Sequence changes in a minibinder for the BrnT family toxin of Coraliomargarita sinensis

The target is the BrnT family toxin from Coraliomargarita sinensis: MYGDYEWHEPKNTLNRKKHGIDFREAVSVFDDERVMFFHDEKHSTTEDRFYAVGRMANGEIITVRFTMRERVRIFGANKVRKHRKYYEGETAY
The starting minibinder, and the first template, is: QLDSKYSIAYYRLQGIAFRFEVKYGRLKRELDATDDEERRREIREEIFESFDKTKERIEELISESPEDDDILREAADNFFKEINYLFEKIILLQ

Structure prediction before any mutation:
């Protein structure tokens, strides 16, 4: 269902310590049919940077930060309250 | 971001497109690397099914969105053109 992913393991280790999220699990957001995809123009200087907002297999809504190289290169994953609100929409019925 | 000119639906459209591109890329690489005609046929069928499902998902998203969201509709039209181009390439290379 998803393509090849890559990352620097030291960044994954730091992400686990800081945010409690392992990149191996974070990539499951790309299996989410409702995933939202954003181009991060502000931080896209020498290469384009993106982030996805989606639901992990464990049910948590997270933000995954990545670049597009030969593979999808993950460099961050964490919870962002504002992005969860985007994902859930503005409608409260 | 909600203060942008893009709707939430636009970002969902980009997610649909990204998931399609990843899946298509994987299937195309497998197709190019496989000599077994039965397996090649199965891969082509998966690609065509992915085209159909992606178009259906985009059409559903559009139907649930305001008709005056021109940015969303232009983005969807552009992606439909890309899918049709890829479809023709797969057909013509058979």
């Amino acid at each position: 269902m998803y393509g090849d992913y890559e990352w620097h393991e030291p960044k994954n280790t730091l992400n686990r310590k800081k945010h409690g999220i392992d990149f191996r699990e974070a990539v499951s957001v790309f299996d989410d049919e409702r995933v939202m995809f954003f181009h991060d123009e502000k931080h896209s200087t020498t290469e384009d940077r993106f982030y996805a907002v989606g639901r992990m297999a464990n049910g948590e809504i997270i933000t995954v930060r990545f670049t597009m190289r030969e593979r999808v290169r993950i460099f961050g994953a964490n919870k962002v309250r504002k992005h969860r609100k985007y994902y859930e929409g503005e409608t409260a019925y | 971001q909600l203060d942008s000119k893009y709707s939430i639906a636009y970002y969902r459209l980009q997610g649909i497109a990204f998931r399609f591109e990843v899946k298509y890329g994987r299937l195309k690489r497998e197709l190019d690397a496989t000599d077994d005609e039965e397996r090649r046929r199965e891969i082509r069928e998966e690609i065509f099914e992915s085209f159909d499902k992606t178009k259906e998902r985009i059409e559903e998203l559009i139907s649930e969105s305001p008709e005056d969201d021109d940015i969303l509709r232009e983005a969807a039209d552009n992606f439909f053109k890309e899918i049709n181009y890829l479809f023709e390439k797969i057909i013509l290379l058979q």

The structures here are predicted, and the judgments of better or worse binding were computed from them, not measured.

The R12D + Q14I + R57H variant was predicted to lose affinity for the starting design's target site, and by a wide margin. R12 and Q14 sat on helix 1 of the binder, and R57 on helix 2. In the template, R12 lay against the target's R34 and M36, with its positive charge close to that of R34, while Q14 packed on F37 and R57 on E33. The variant gave no dependable placement, so its new contacts could not be read. An aspartate near R34 might have been expected to help, as opposite charges attract, so the contacts do not explain the fall. The starting design remained the template.

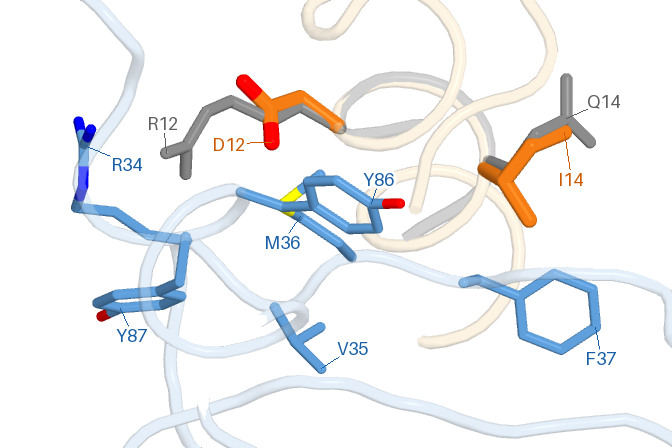
R12D and Q14I laid onto the earlier design's pose, with the old side chains in gray, the new ones in orange and the target's R34, V35, M36, F37, Y86 and Y87 in blue. The close-ups each come from a single predicted structure, whose polar contacts are dashed; some don't hold up in repeat predictions, and the text doesn't count them.

The Q1H + Y11L variant looked, by prediction, like a much worse binder than the template. Q1, in the loop at the start of the binder, had only a marginal contact with the target's K82. Y11, on helix 1, did more: its ring packed on M36 and F38, and its backbone hydrogen-bonded with the backbone of F37. Leucine is nonpolar but lacks the aromatic ring, which may have mattered beside F38. The model did not settle on a reliable pose, so this stayed an inference, and the template was unchanged.

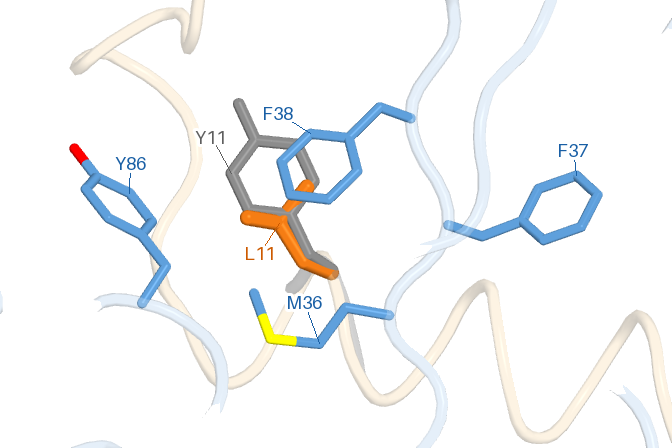
Y11L beside the target's M36, F37, F38 and Y86.

When I8A + G15Q was put into the binder, predicted affinity for the target fell sharply. Both residues were on helix 1 and touched the target only lightly, I8 near M36, Y86 and G89, and G15 near V35 and F37. Alanine is much smaller than isoleucine and probably covered less of the nonpolar surface around M36 and Y86. Glutamine, by contrast, added bulk where glycine had no side chain. With the complex poorly defined, neither replacement could be singled out, and the template stayed as it was.

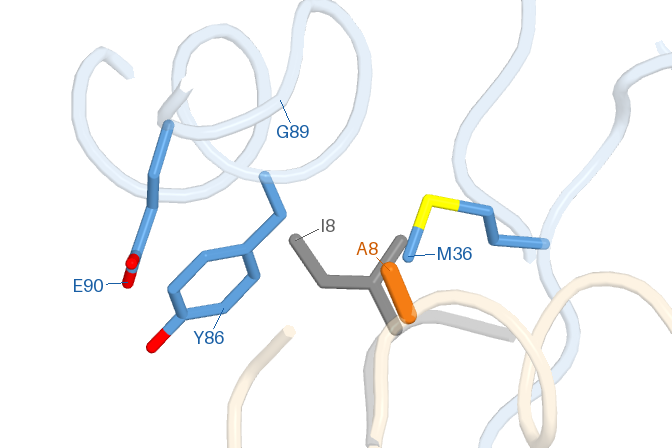
I8A laid onto the earlier design's pose, with the target's M36, Y86, G89 and E90.

Variant Q1L + Y11Q + R29K was annotated, on computed grounds, as strongly affinity-lowering. Q1 still had little to do at K82. Y11 again supplied packing on the target's M36 and F38, and R29, farther along helix 1, formed a salt bridge with D4. Glutamine is polar and has no ring, so it was probably a poor substitute for tyrosine against F38. Lysine kept the positive charge at position 29, so charge alone did not account for the result. No trustworthy arrangement emerged for the new side chains, and the template was kept.

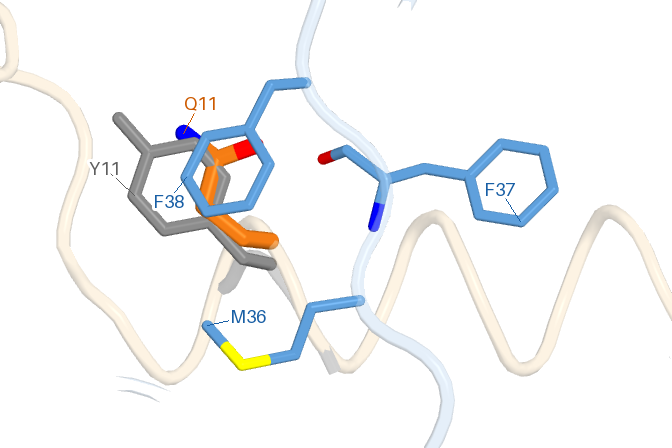
Y11Q beside the target's M36, F37 and F38.

The Q1M + R19Q variant was predicted to keep the affinity of the template. R19, on helix 1, had hydrogen-bonded to the backbone of the target's F30 and packed on D32, E33 and V35. Q19 hydrogen-bonded to the backbone of F30 and D32 and still packed on V35, though it gave up the packing on D32 and E33. Glutamine is long and polar, which may be why it could stand in for arginine here. M1 found no lasting contact, and R12 no longer packed on M36. With no predicted gain, the starting design was still the template.

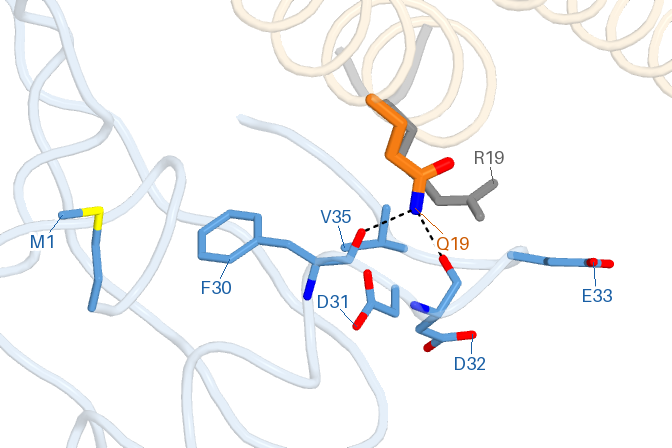
R19Q beside the target's M1, F30, D31, D32, E33 and V35.

The R12Q + R19T variant looked like a worse binder than the template in the prediction. On helix 1, R12 had packed on the target's R34 and M36, and R19 had joined F30 through its backbone while packing on D32, E33 and V35. Glutamine removed the like charge beside R34, yet no benefit appeared. Threonine is much shorter than arginine or glutamine, so T19 may not have reached the same partners. The pose was too uncertain to test that, and the two replacements were not separated. The template did not change.

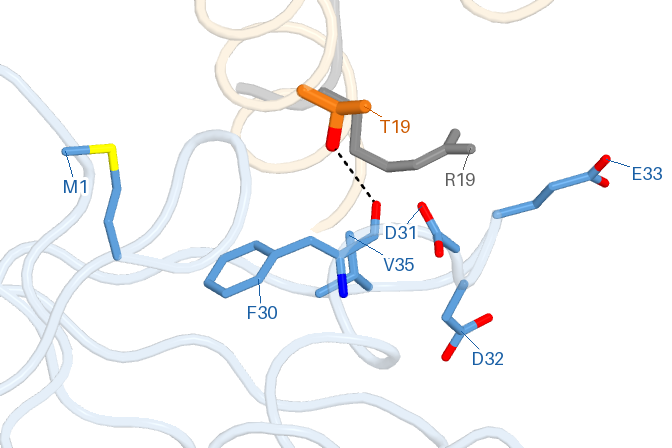
R19T beside the target's M1, F30, D31, D32, E33 and V35.

When L2F + I8L + R19H was put into the binder, predicted affinity for the target dropped by a large amount. L2, in the opening loop, had packed on the target's Y86; I8 made light contact nearby, with M36, Y86 and G89; R19 held the backbone of F30. Histidine is shorter than arginine and may have reached less of that edge. A phenylalanine could in principle have packed on Y86, so the contacts offered no reason to blame L2F. The predicted complex was again ill-defined, and the template was retained.

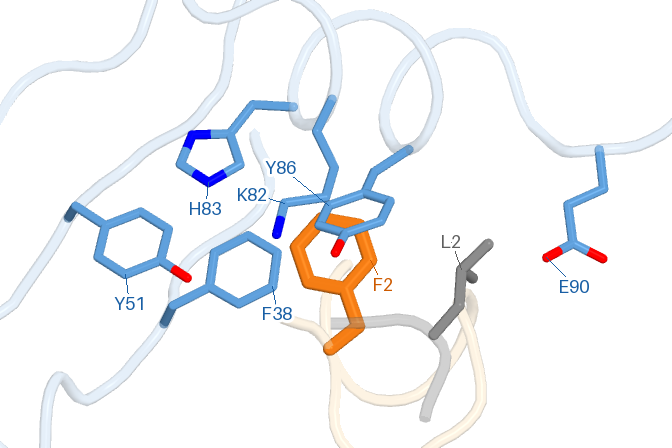
L2F laid onto the earlier design's pose, with the target's F38, Y51, K82, H83, Y86 and E90.

Variant Q1D + Q14L + S50A was annotated as affinity-enhancing, again a computed label, and it became the new template. D1 touched the target's K82 and Y86 only lightly. Position 14, on helix 1, packed on F37 both before and after, but with leucine in place of glutamine. A nonpolar side chain suits an aromatic neighbor better, which may have contributed. The earlier loss with isoleucine at 14 came alongside R12D and R57H, so it did not contradict this. S50, on helix 2, had no steady contact with the target, and neither did A50.

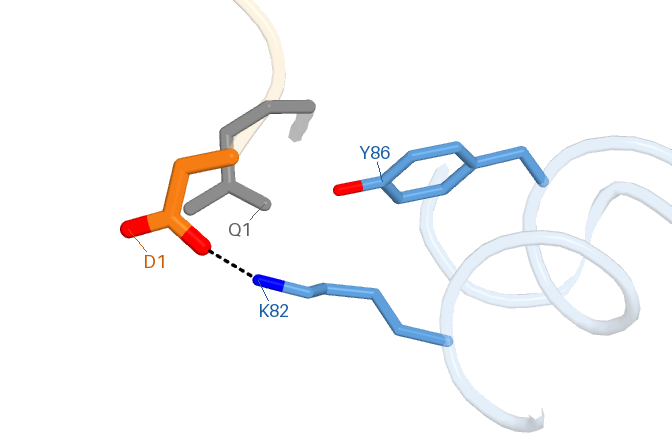
Q1D beside the target's K82 and Y86.

The I8L + F18I + R19L variant was predicted to lose affinity for the target relative to this new template. On helix 1, L8 kept the packing of I8 on the target's M36 and Y86 and added E90. I18 still packed on F37, F66 and M68, but lost the reach of F18 to F30 and V72. L19 packed on F30, E33 and V35, but gave up D32 and the hydrogen bond to the backbone of F30. Leucine's side chain cannot hydrogen-bond, a likely part of the cost. R29 gained a hydrogen bond to the backbone of E70, though it also came close to the like charge of R71. The template stayed in place.

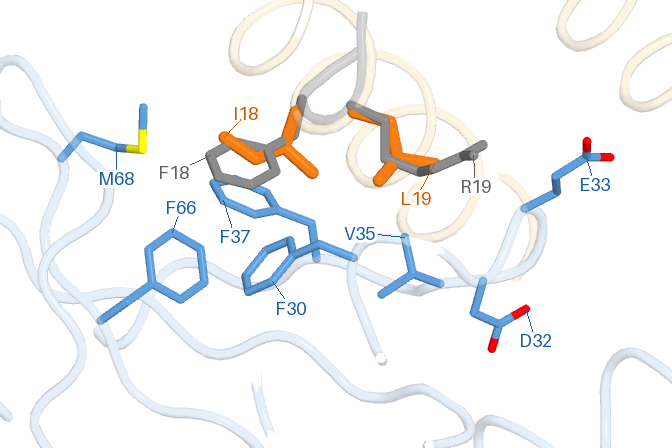
F18I and R19L beside the target's F30, D32, E33, V35, F37, F66 and M68.

The I8L + V22I variant looked like a better binder than the template, by prediction, and was carried forward. Both positions were on helix 1. L8 packed on the target's M36 and Y86, as I8 had, and also on G89. V22 had packed on D4; I22 kept that contact and added V72. Isoleucine is slightly larger than valine and equally nonpolar, which fits the added packing on V72. The two replacements were made together, so the predicted gain could not be divided between them.

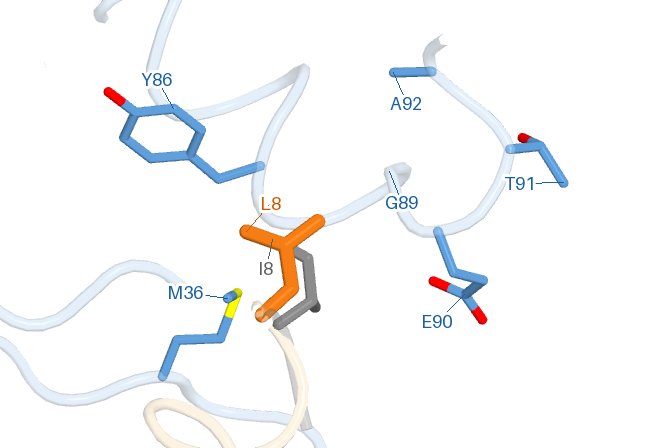
I8L beside the target's M36, Y86, G89, E90, T91 and A92.

When R19K + I22M + R26Y was put into the binder, predicted affinity for the target fell. K19 kept the hydrogen bonds of R19 to the backbone of the target's F30 and D31, but packed only on V35, losing F30, D32 and E33. M22 held on to V72 while exchanging D4 for Y5. R26, also on helix 1, had formed a salt bridge with D4; Y26 packed on Y2 instead, and K23 moved onto Y2 as well. Tyrosine carries no positive charge to pair with D4, a probable disadvantage. The template with L8 and I22 was kept.

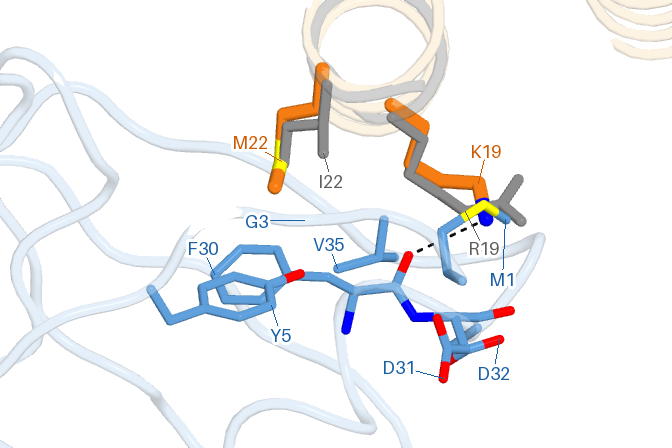
R19K and I22M beside the target's M1, G3, Y5, F30, D31, D32 and V35.

Variant F18V + I22V + R57K was annotated as affinity-lowering, with a large computed drop. F18 had packed on the target's F30, F37, F66, M68 and V72; V18 kept only F37. V22 kept D4 but lost V72, and L8 lost G89. Valine is smaller than either residue it replaced, so it probably left nonpolar surface uncovered. On helix 2, R57 had packed on E33 and hydrogen-bonded to its backbone, whereas K57 formed a salt bridge with E33. That new pairing did not prevent the predicted loss, and the template stood.

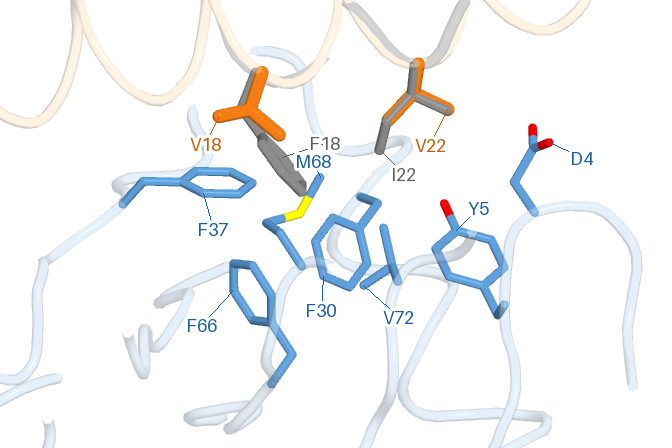
F18V and I22V beside the target's D4, Y5, F30, F37, F66, M68 and V72.

The L2K + L8F + I16V variant was predicted to lose affinity for the target. In the opening loop, L2 had packed on the target's F38 and Y86, while K2 only grazed Y86. A charged lysine is less suited than leucine to packing against aromatic rings, a plausible reason for part of the fall. On helix 1, F8 kept M36 and Y86 but not G89, and the slight contact of I16 with E33 disappeared with V16. The template was left unaltered.

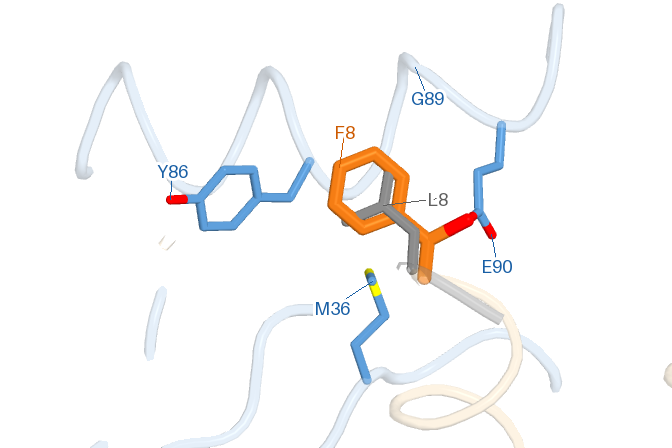
L8F beside the target's M36, Y86, G89 and E90.

The L8R + Y11I + F18L variant looked like a far worse binder than the template in the computed result. All three replacements were on helix 1, and the binder shifted on the target. R8 exchanged packing on the target's M36, Y86 and G89 for a hydrogen bond to Y86 and a salt bridge with E90. I11 kept F38 but lost M36 and the backbone hydrogen bond with F37. L18 packed on F37, F50 and M68, without F30, F66 or V72. Elsewhere, Y6 reached E41, L14 reached H39 and R19 bonded to the backbone of V35, while R12 lost M36 and its hydrogen bond to the backbone of R34. The new polar contacts probably did not repay the lost packing. The template was kept.

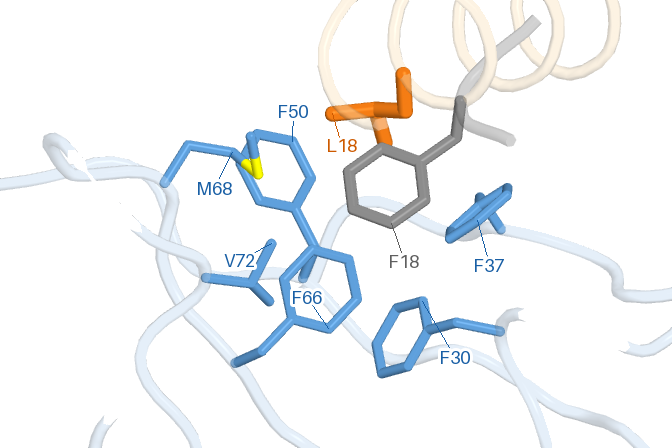
F18L beside the target's F30, F37, F50, F66, M68 and V72.

When Y11W + F18I + G25N was put into the binder, predicted affinity for the target rose, and this variant became the template. W11 packed on the target's F38 and H39, giving up M36 and the backbone hydrogen bond with F37. I18 packed on F37, F50, F66 and M68, losing F30 and V72. N25, also on helix 1, hydrogen-bonded to the backbone of E70, which glycine, having no side chain, could not do; this may have helped. D1 now formed a salt bridge with K85, and L14 extended onto F38 and H39, while L8 lost its packing on M36, Y86 and G89. No single replacement could be given the credit.

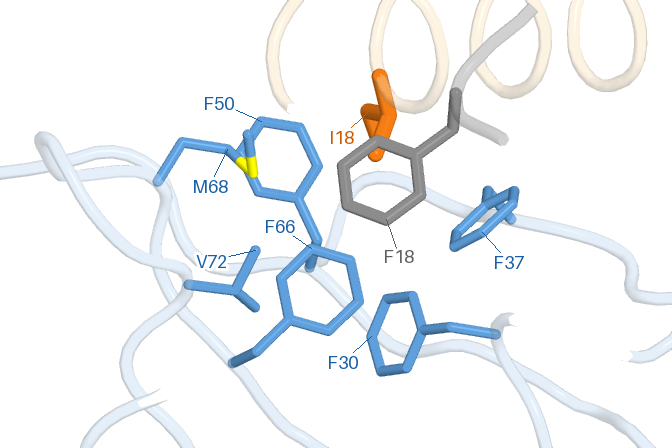
F18I beside the target's F30, F37, F50, F66, M68 and V72.

Variant G15Q + R29I was annotated as affinity-lowering, and the computed drop was large. G15 had only a light contact with the target's F37. R29 was far more engaged: it formed a salt bridge with D4, hydrogen-bonded to the backbone of E70, and packed on E70 and R71 despite the like charge of R71. Isoleucine can form neither the salt bridge nor the hydrogen bond, a likely reason for the loss. The placement could not be trusted in detail, and the share due to G15Q remained unknown. The template was unchanged.

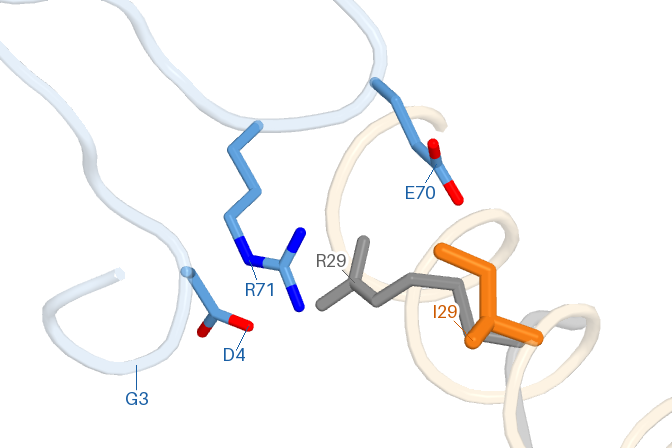
R29I laid onto the earlier design's pose, with the target's G3, D4, E70 and R71.

The R19V + E21A + R29K variant was predicted to lose much of the template's affinity for the target. On helix 1, R19 had hydrogen-bonded to the backbone of the target's F30 and D32, E21 had packed on M68, and R29 had engaged D4, E70 and R71. Valine's side chain cannot hydrogen-bond, so V19 probably gave up the hold on F30 and D32. Lysine at 29 again kept the positive charge, so the loss of charge was not the explanation there. No dependable pose showed what the new residues did, and the template was retained.

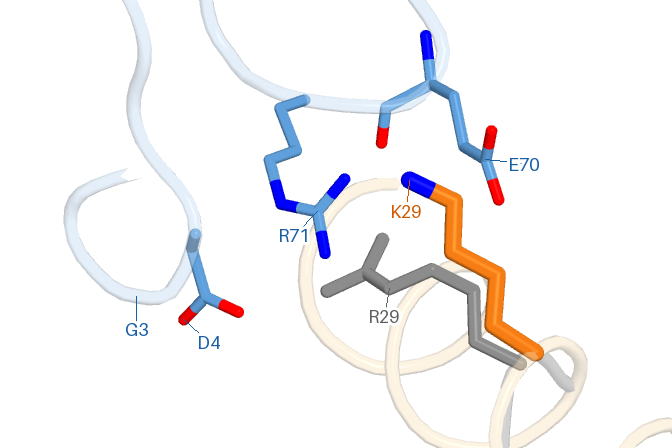
R29K laid onto the earlier design's pose, with the target's G3, D4, E70 and R71.

The best design overall was therefore the variant that brought in W11, I18 and N25, on top of D1, L8, L14, I22 and A50 from the earlier gains. It was predicted to bind far better than the starting design: DLDSKYSLAYWRLLGIAIRFEIKYNRLKRELDATDDEERRREIREEIFEAFDKTKERIEELISESPEDDDILREAADNFFKEINYLFEKIILLQ

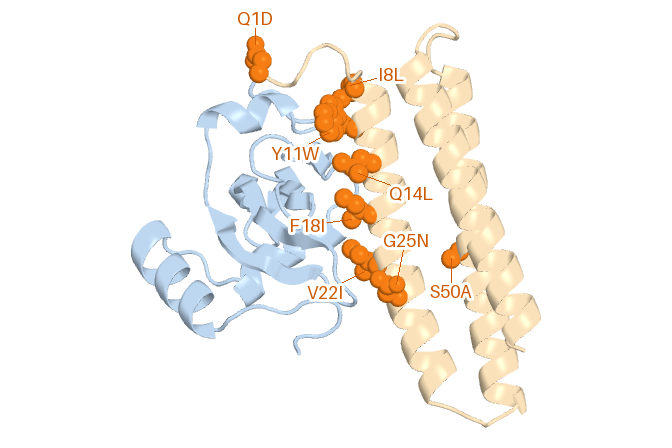
The whole complex, with the target in pale blue, the binder in pale orange and the side chains that differ from the start shown as orange spheres.

The predictions favor a binder whose helix 1 lays nonpolar side chains along the target's F37, F38, F50, F66 and M68. Position 11 favors a large aromatic residue: tyrosine served, tryptophan came with a gain, and leucine, glutamine and isoleucine all came with large losses. Position 14 favors leucine, and position 22 isoleucine, which reaches V72 while staying beside D4. Position 18 needs a bulky nonpolar residue, but the choice depends on its neighbors, since isoleucine appeared in both a losing and a winning variant. Valine and leucine there came only with large losses. Leucine suits position 2, beside F38 and Y86. At position 8 it was part of a gain, although its packing was later lost without harm to the overall prediction.

Around this nonpolar center, the predictions favor polar side chains that meet the target's charges and exposed backbone. Arginine is the safest choice at 19, where glutamine was tolerated and shorter or nonpolar residues accompanied losses. Arginine is also favored at 26 and 29, near D4, and lysine was not shown to be an adequate substitute at 29. Asparagine at 25 can hold the backbone of E70, and aspartate at 1 can pair with K85. The changes to avoid are small or polar residues at 11 and 18, a charge at 2 or 8, and the loss of arginine at 29. Glutamine at 15 is also best avoided, though it was never tried alone. Because nearly every replacement was tested in company, these are preferences to weigh, not rules.